# Fitting a minibinder to a putative Bacillaceae transposase

The binder covers a surface of this putative transposase where aromatic side chains lie beside a loop rich in lysine and arginine. Structures and binding changes alike come from a model that predicts and evaluates interfaces, and none is measured.

Target sequence: MEVKKAYKFRIYPNQTQTQLFEQTFGCSRFLYNRALYETKTAGTKFRKTPAIKEIGKLKKAFTWLKAVDSIALQAAIENLDDAFIRFYRKQTKFPRFKSKKNLVKSYTTKAVNGNIQLEDNKIKLPKVGWIRYAKSREVKGTIKRVTVRKNAAGKYFVSILAVVEHNYNRNNTNETVGLDLGLTDFLITNEGSKIKNPRHLKKYEQKLQHAQRTMSRRTIGSSNWHKQKIKWFASTKRSLMPAGIFSINYLAN

Starting 88-residue binder: DDDDDDEEDIALPFRLFDFLEKNGFTDALKSPEAQSFFFNLFMNPDDFPDFESEEDFVLYAFPFLAKVFPNLSFDELARFFRRLDDDE

Predicted structure:
């Protein structure tokens, strides 16, 4: 009988590993959002297998996707599939784009051909390498997948799903919380969207420029009066230097 | 909900990319400058203002786009985005 166990440990990445984690979080979000966008644009039912096959084309179109764990990209599509399954079961609303405004970030990878290893107080992750973890307990069984998570306080964790072949001894296998990692990702994504953001000030600056053309459509809305303030317009004039956007992030990966 | 505005902002770079790909800029899209531009749009959205409309996005992005895609017409791009907005 196979029994699933989940373990959670704090990890301590160095600066290079943290940068790769942030890139992987971003690429996972991008894949999820692109697949959702394509589904909405096509007006057809989401299908996981074609979406996974599309990853190769996306890597050619967005070459920076090649820099991160490819299993994490596939897992992003599987997370969207889970979101659609919950929607079709009427458990949630239609899936929404993932926003970077969420302070809690995660990606999932899977154990394949020894790509994930534990040795002493370190865990090896694809592309990232060996990372120190707070080993409070021994991981038993075969590792199946790992979810890397950054919480709102900026701390990093791994959740390890392992499978143990067990005789009838349920008590030893129930030490884990029964949380579905997909559900955890859903909760994390929704929390950050409520934080007030200086971008609302810049948004008002943009909207004032367009108020001349769309004023009749902008007189109604929950936060519309914040978006049309004259201060927002005055603040935009110097902070919208296009050259600043153009010159950053020549990718020195 | 207010989240609808955020979803339009997230969709805008995808619409821009698809427009460029469909209008014969596929090779230019592979350039390091185009790759960096879309990387920043998707990975560093906080470095960009929130856009009220697709037309706002085009106005903001076009100075960069004109350097990378010299045959790109502002009027064609703006009409494409405005037509999508009007059809809603």
């Amino acid at each position: 009988m196979e029994v699933k166990k989940a373990y959670k440990f704090r990890i301590y990445p160095n600066q290079t590993q943290t940068q790769l984690f942030e890139q992987t979080f971003g690429c996972s979000r991008f894949l999820y959002n692109r697949a959702l966008y394509e589904t909405k644009t096509a007006g057809t039912k989401f299908r996981k297998t074609p979406a996974i096959k599309e990853i190769g084309k996306l890597k050619k179109a967005f070459t920076w996707l090649k820099a991160v764990d490819s299993i994490a990209l596939q897992a992003a599509i599987e997370n969207l599939d889970d979101a659609f399954i919950r929607f079709y079961r009427k458990q949630t609303k239609f899936p929404r784009f993932k926003s970077k405004k969420n302070l809690v970030k995660s990606y999932t990878t899977k154990a394949v051909n020894g790509n994930i290893q534990l040795e002493d107080n370190k865990i090896k992750l694809p592309k990232v390498g060996w990372i120190r973890y707070a080993k409070s307990r021994e991981v038993k069984g075969t590792i199946k997948r790992v979810t890397v998570r950054k919480n709102a306080a900026g701390k990093y964790f791994v959740s390890i799903l392992a499978v143990v072949e067990h005789n009838y001894n349920r008590n030893n296998t129930n030490e884990t919380v029964g949380l579905d990692l997909g559900l955890t990702d859903f909760l994390i994504t929704n929390e950050g969207s409520k934080i007030k953001n200086p971008r609302h000030l810049k948004k008002y600056e943009q909207k004032l420029q367009h108020a001349q053309r769309t004023m009749s459509r902008r007189t109604i809305g929950s936060s519309n009066w914040h978006k049309q303030k004259i201060k927002w317009f005055a603040s935009t004039k110097r902070s919208l230097m296009p050259a600043g956007i153009f010159s950053i992030n020549y990718l020195a990966n | 909900d207010d989240d609808d505005d955020d979803e339009e902002d997230i969709a805008l770079p995808f619409r821009l990319f698809d427009f460029l790909e469909k209008n014969g800029f596929t090779d230019a899209l592979k350039s390091p400058e185009a790759q960096s531009f879309f990387f920043n749009l998707f990975m560093n959205p906080d470095d960009f203002p929130d856009f009220e409309s697709e037309e706002d996005f085009v106005l903001y992005a076009f100075p960069f786009l004109a350097k990378v895609f010299p045959n790109l017409s502002f009027d064609e791009l703006a009409r494409f985005f405005r037509r999508l907005d009007d059809d809603e």

Binder helix 1 sets F14 against target F30, N33, R34 and Y37, and pairs acidic side chains with target R96 and K101. Helix 3 gathers around target W64. Each round mutates the working design, the best binder so far, and is compared with it.

## Helix 1, helix 3 and the adjoining loop

What do the charge reversals D5K and E8R do? They are predicted to stabilize the complex, and both enter the working design. Binder D5 only grazed target K207, E8 had no lasting partner, and neither replacement finds one. The binder adopts a different pose, but these contacts do not explain the gain.

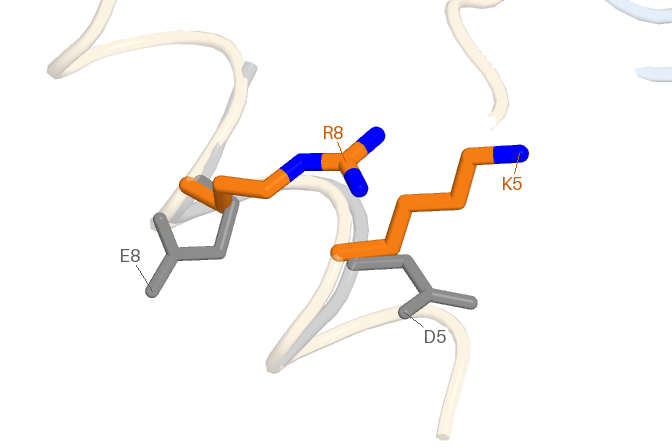
D5K and E8R, with the old binder overlaid on the new pose, old side chains gray and new ones orange; no target residue (otherwise blue) is near enough to draw. Each close-up shows one of several predicted models, with close polar atoms joined by dashes; only those that persist from model to model count as bonds in the text.

How do N40V and P45H fare? The calculation strongly disfavors them. Binder N40, in helix 3, brushed target Y250, while loop residue P45 rested on target K100. The variant cannot be placed reliably; perhaps proline's rigidity helped shape the loop.

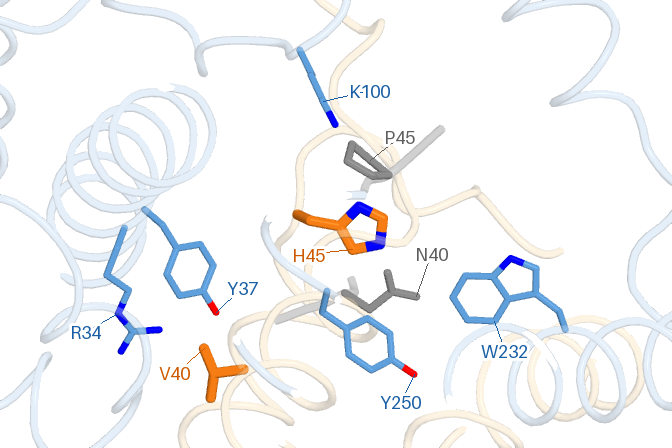
N40V and P45H overlaid on the earlier pose, near target K100, W232 and Y250.

What follows from Q35L and F48Y? They are predicted to destabilize the complex. Binder Q35, in helix 3, hydrogen-bonded to target T63 and the backbone of A61 and T63, which leucine's side chain cannot do. Loop residue Y48 reaches target K100 and binder D50 pairs with K101, but helix 1 loses links to target R96 and K101. The losses probably outweigh the gains.

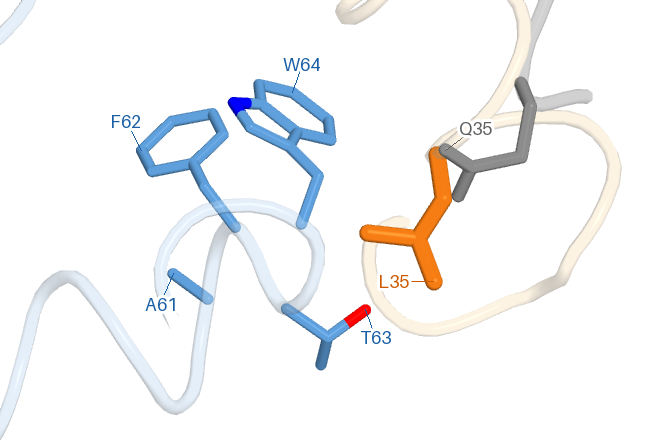
Q35L beside target A61, F62, T63 and W64.

What happens with F14Y and D56S? The pair is heavily disfavored, and its placement is uncertain. Binder F14 nestled among target F30, N33, R34 and Y37, where an added hydroxyl may lack room or a partner. D56, in helix 4, had no persistent contact, though its mutation could also contribute.

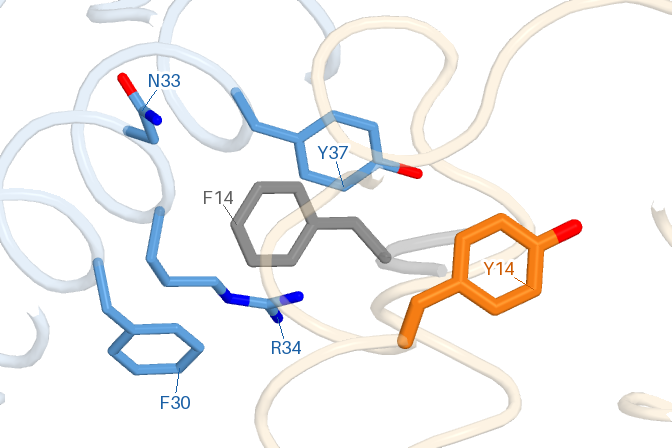
F14Y overlaid on the earlier pose, among target F30, N33, R34 and Y37.

How does the complex respond to F48K and F51Y? A large destabilization is predicted. Neither loop phenylalanine held a consistent target contact, and the variant yields no trustworthy pose. These residues might support the binder's own fold, but the contacts leave the cause open.

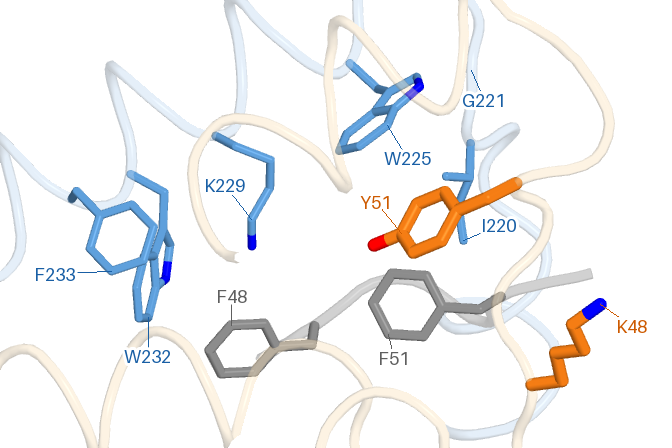
F48K and F51Y overlaid on the earlier pose, near target W225, K229, W232 and F233.

What about Q35S with D56N? This round is strongly disfavored by the calculation. Binder S35 merely skims target W64, the hydrogen bonds to A61 and T63 disappear, and the binder sits differently. Position 56 stays unengaged. Together with the leucine result, this suggests that position 35 needs both reach and polarity.

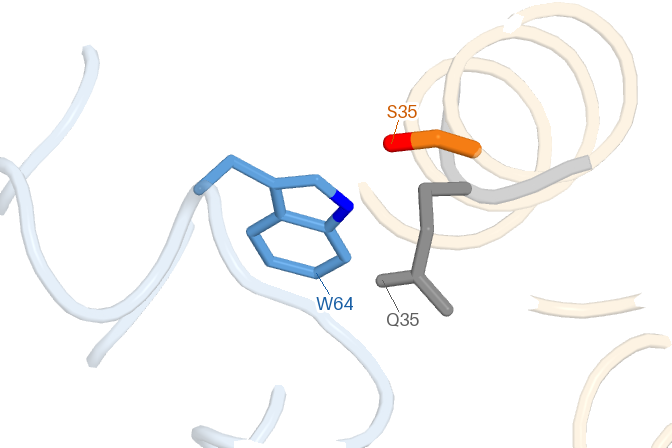
Q35S near target W64, with the old binder overlaid on the new pose.

## Helix 4 and the edges of the interface

What comes of R15A and Y60V? The calculation favors them, and both join the working design. Binder R15 leaned on target Y37, which A15 hardly reaches. Binder Y60 lay against target W225 and K229, whereas V60 has no regular partner. Smaller side chains may permit the different pose that results, though neither mutation can be credited alone.

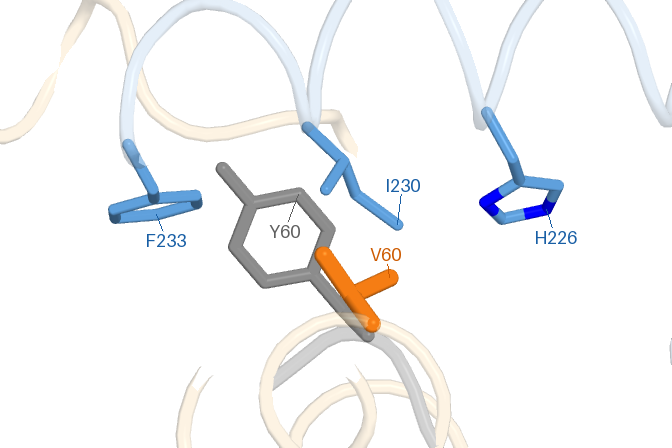
Y60V near target H226, I230 and F233, with the old binder overlaid on the new pose.

Where do D3M and P49K lead? They are predicted to destabilize the complex. Binder position 3 trades a backbone hydrogen bond to target R96 for a glancing contact with K40. In the binder's loop, P49 rested against target K229, while K49 scarcely meets it, possibly because like charges repel.

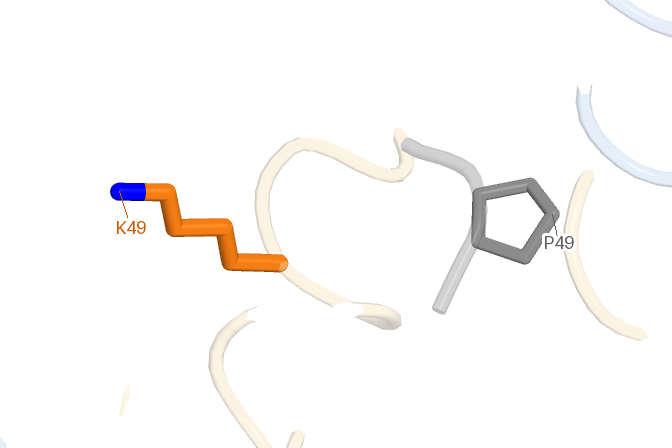
P49K, with the old binder overlaid on the new pose and no target residue near enough to draw.

What is the effect of K5Y and D47E? The calculation disfavors them. Unlike K5, binder Y5 lies against target R96, F97 and S99 and hydrogen-bonds to the F97 backbone. E47 bonds to target S235, where D47 only brushed W232. However, binder E7 loses its own F97 hydrogen bond and D6 its salt bridge to target K101, so new contacts seem to displace established ones.

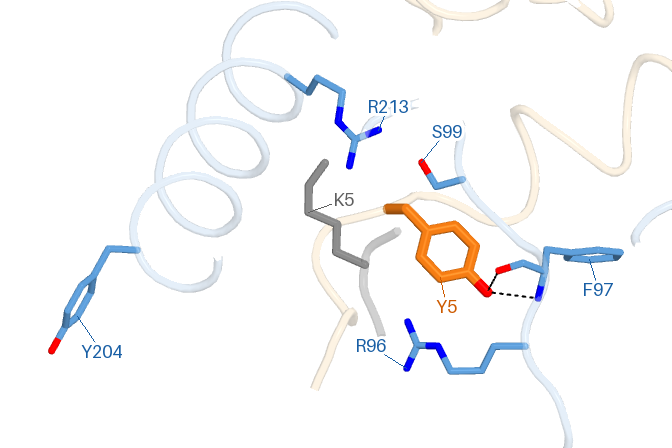
K5Y beside target R96, F97 and S99.

How do D3R and M43I compare with the working design? Destabilization is predicted. Binder R3 brings positive charge beside target R96 and lacks the earlier backbone hydrogen bond. In helix 3, I43 keeps methionine's contacts with target G26, C27 and W64 but loses the backbone bond to K100. Either change could loosen the hold on the basic loop.

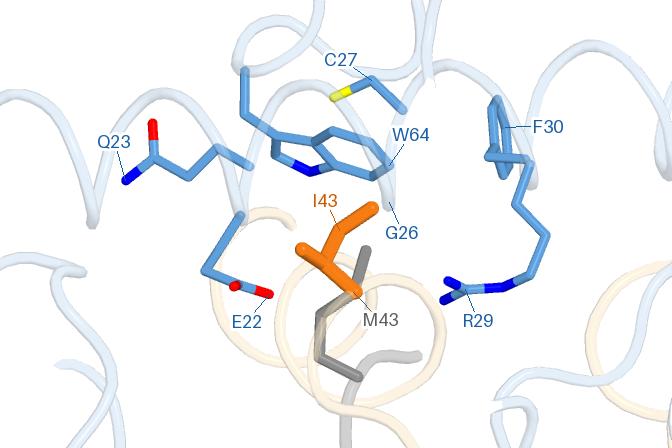
M43I among target G26, C27, F30 and W64.

What do A15I and D46N change? Predicted stability stays about level, and neither is kept. Binder I15 meets target Y37 more fully than alanine did, and loop position 46, previously free, now grazes target K100 and K101. The added contact brings no evident net benefit.

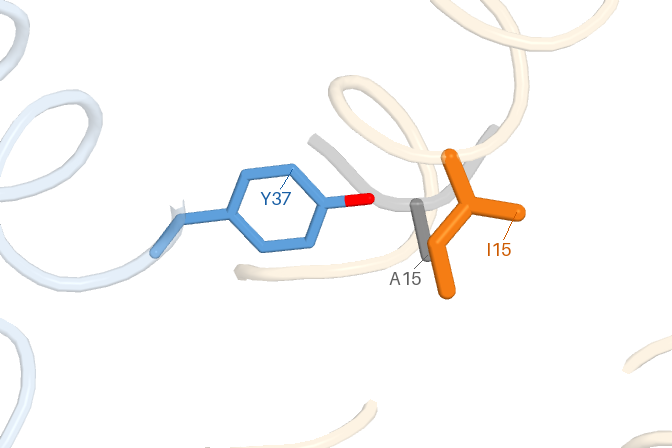
A15I beside target Y37.

How are D2V and P63E received? They are predicted to destabilize the complex greatly. Neither binder position engages the target consistently before or after, so direct contacts offer no explanation. The pose changes, and replacing proline might alter the shape of helix 4.

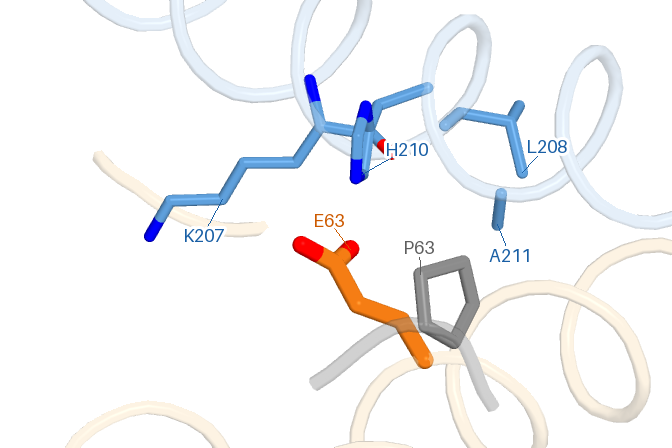
P63E near target K207, L208, H210 and A211, with the old binder overlaid on the new pose.

## Along helix 1 and across to helix 4

What results from F17Y and D56E? The calculation is essentially indifferent, so the working design stands. Binder Y17 retains phenylalanine's contact with target F62 but loses A61. Where D56 only skimmed target Q212 and M215, the longer E56 rests on M215 and forms a salt bridge with R218. Gain and loss may cancel.

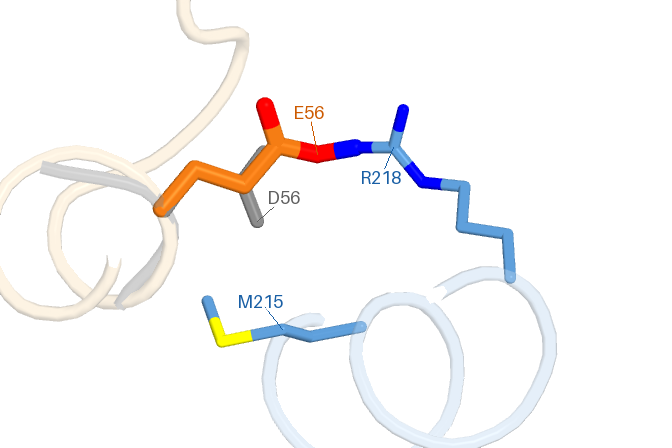
D56E near target M215 and R218, with the old binder overlaid on the new pose.

What if the mutations are E7I and F17T? The calculation disfavors them by a wide margin. Binder E7 formed salt bridges with target K40 and R96 and hydrogen-bonded to the F97 backbone; isoleucine keeps only nonpolar contact with F97. Binder T17 holds target F62 and loses A61, as the tolerated tyrosine did, which points tentatively to E7I as the costlier mutation.

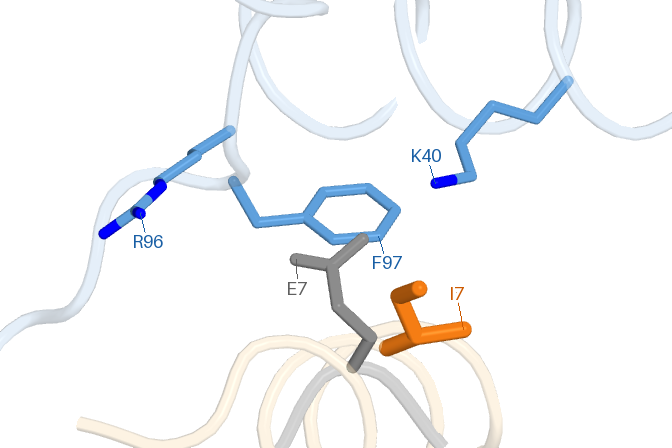
E7I beside target K40, R96 and F97.

How does D2F with D46K turn out? The pair is predicted to destabilize the complex. Binder position 2, formerly unengaged, now meets target Y37, while position 46 remains free. As the binder moves, D6 loses its bridge to target K101 and E7 its hydrogen bond to target F97, which may account for the cost.

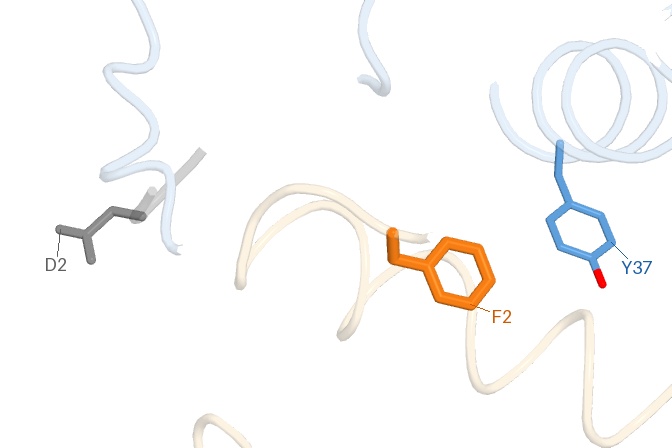
D2F near target Y37, with the old binder overlaid on the new pose.

What do F14P and F64Y bring? They are sharply disfavored, with no dependable placement. Proline removes the ring that lay among target F30, N33, R34 and Y37, and probably distorts helix 1. Binder F64 contacted target F233, so its new hydroxyl may matter too.

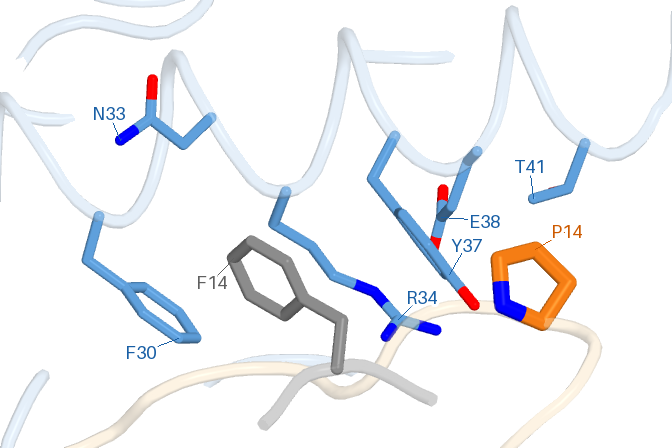
F14P overlaid on the earlier pose, among target F30, N33, R34 and Y37.

What is the outcome of D2Y and K67Q? Predicted stability is about unchanged, and neither is carried forward. Binder position 2 still has no lasting partner. In helix 4, Q67 removes a positive charge near target K237, which suggests that this repulsion costs little.

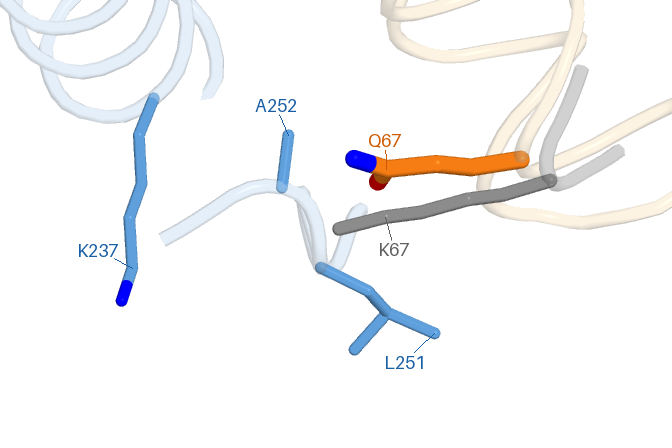
K67Q near target K237, L251 and A252.

## The whole interface

The best design overall carries D5K, E8R, R15A and Y60V. The calculation favors it over the start and predicts its interface with confidence.

Its sequence: DDDDKDERDIALPFALFDFLEKNGFTDALKSPEAQSFFFNLFMNPDDFPDFESEEDFVLVAFPFLAKVFPNLSFDELARFFRRLDDDE

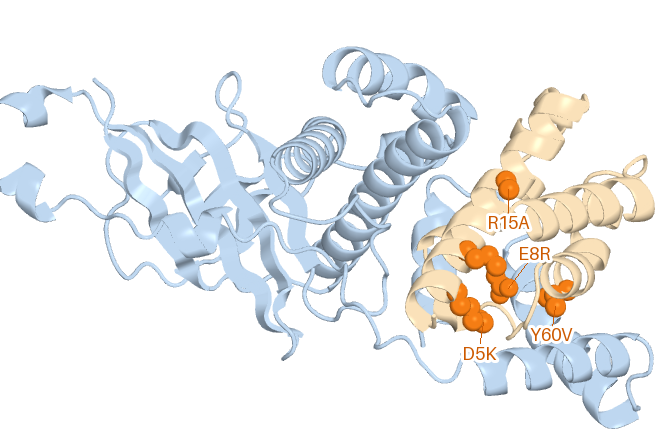
The final complex, with the target pale blue, the binder pale orange and the side chains of D5K, E8R, R15A and Y60V as orange spheres.

The predictions favor a hydrophobic center: binder F14 between target F30 and Y37, with F39, F42 and M43 around target W64. Beside it, they favor a long, polar side chain at binder position 35, where glutamine reaches target A61 and T63. Acidic residues on helix 1 complement the target's positive charges, with binder E7 meeting K40 and R96, D4 meeting R96, D6 meeting K101 and D18 meeting R34.

At the edges, alanine at binder position 15 and valine at 60 are favored together, while extra contacts do not reliably help. Because mutations came in pairs, individual roles remain inferences. Even so, the predictions argue against replacing binder E7, F14 or Q35, pulling helix 1 away from its bonds to the basic loop, or treating the binder's prolines and loop phenylalanines as expendable.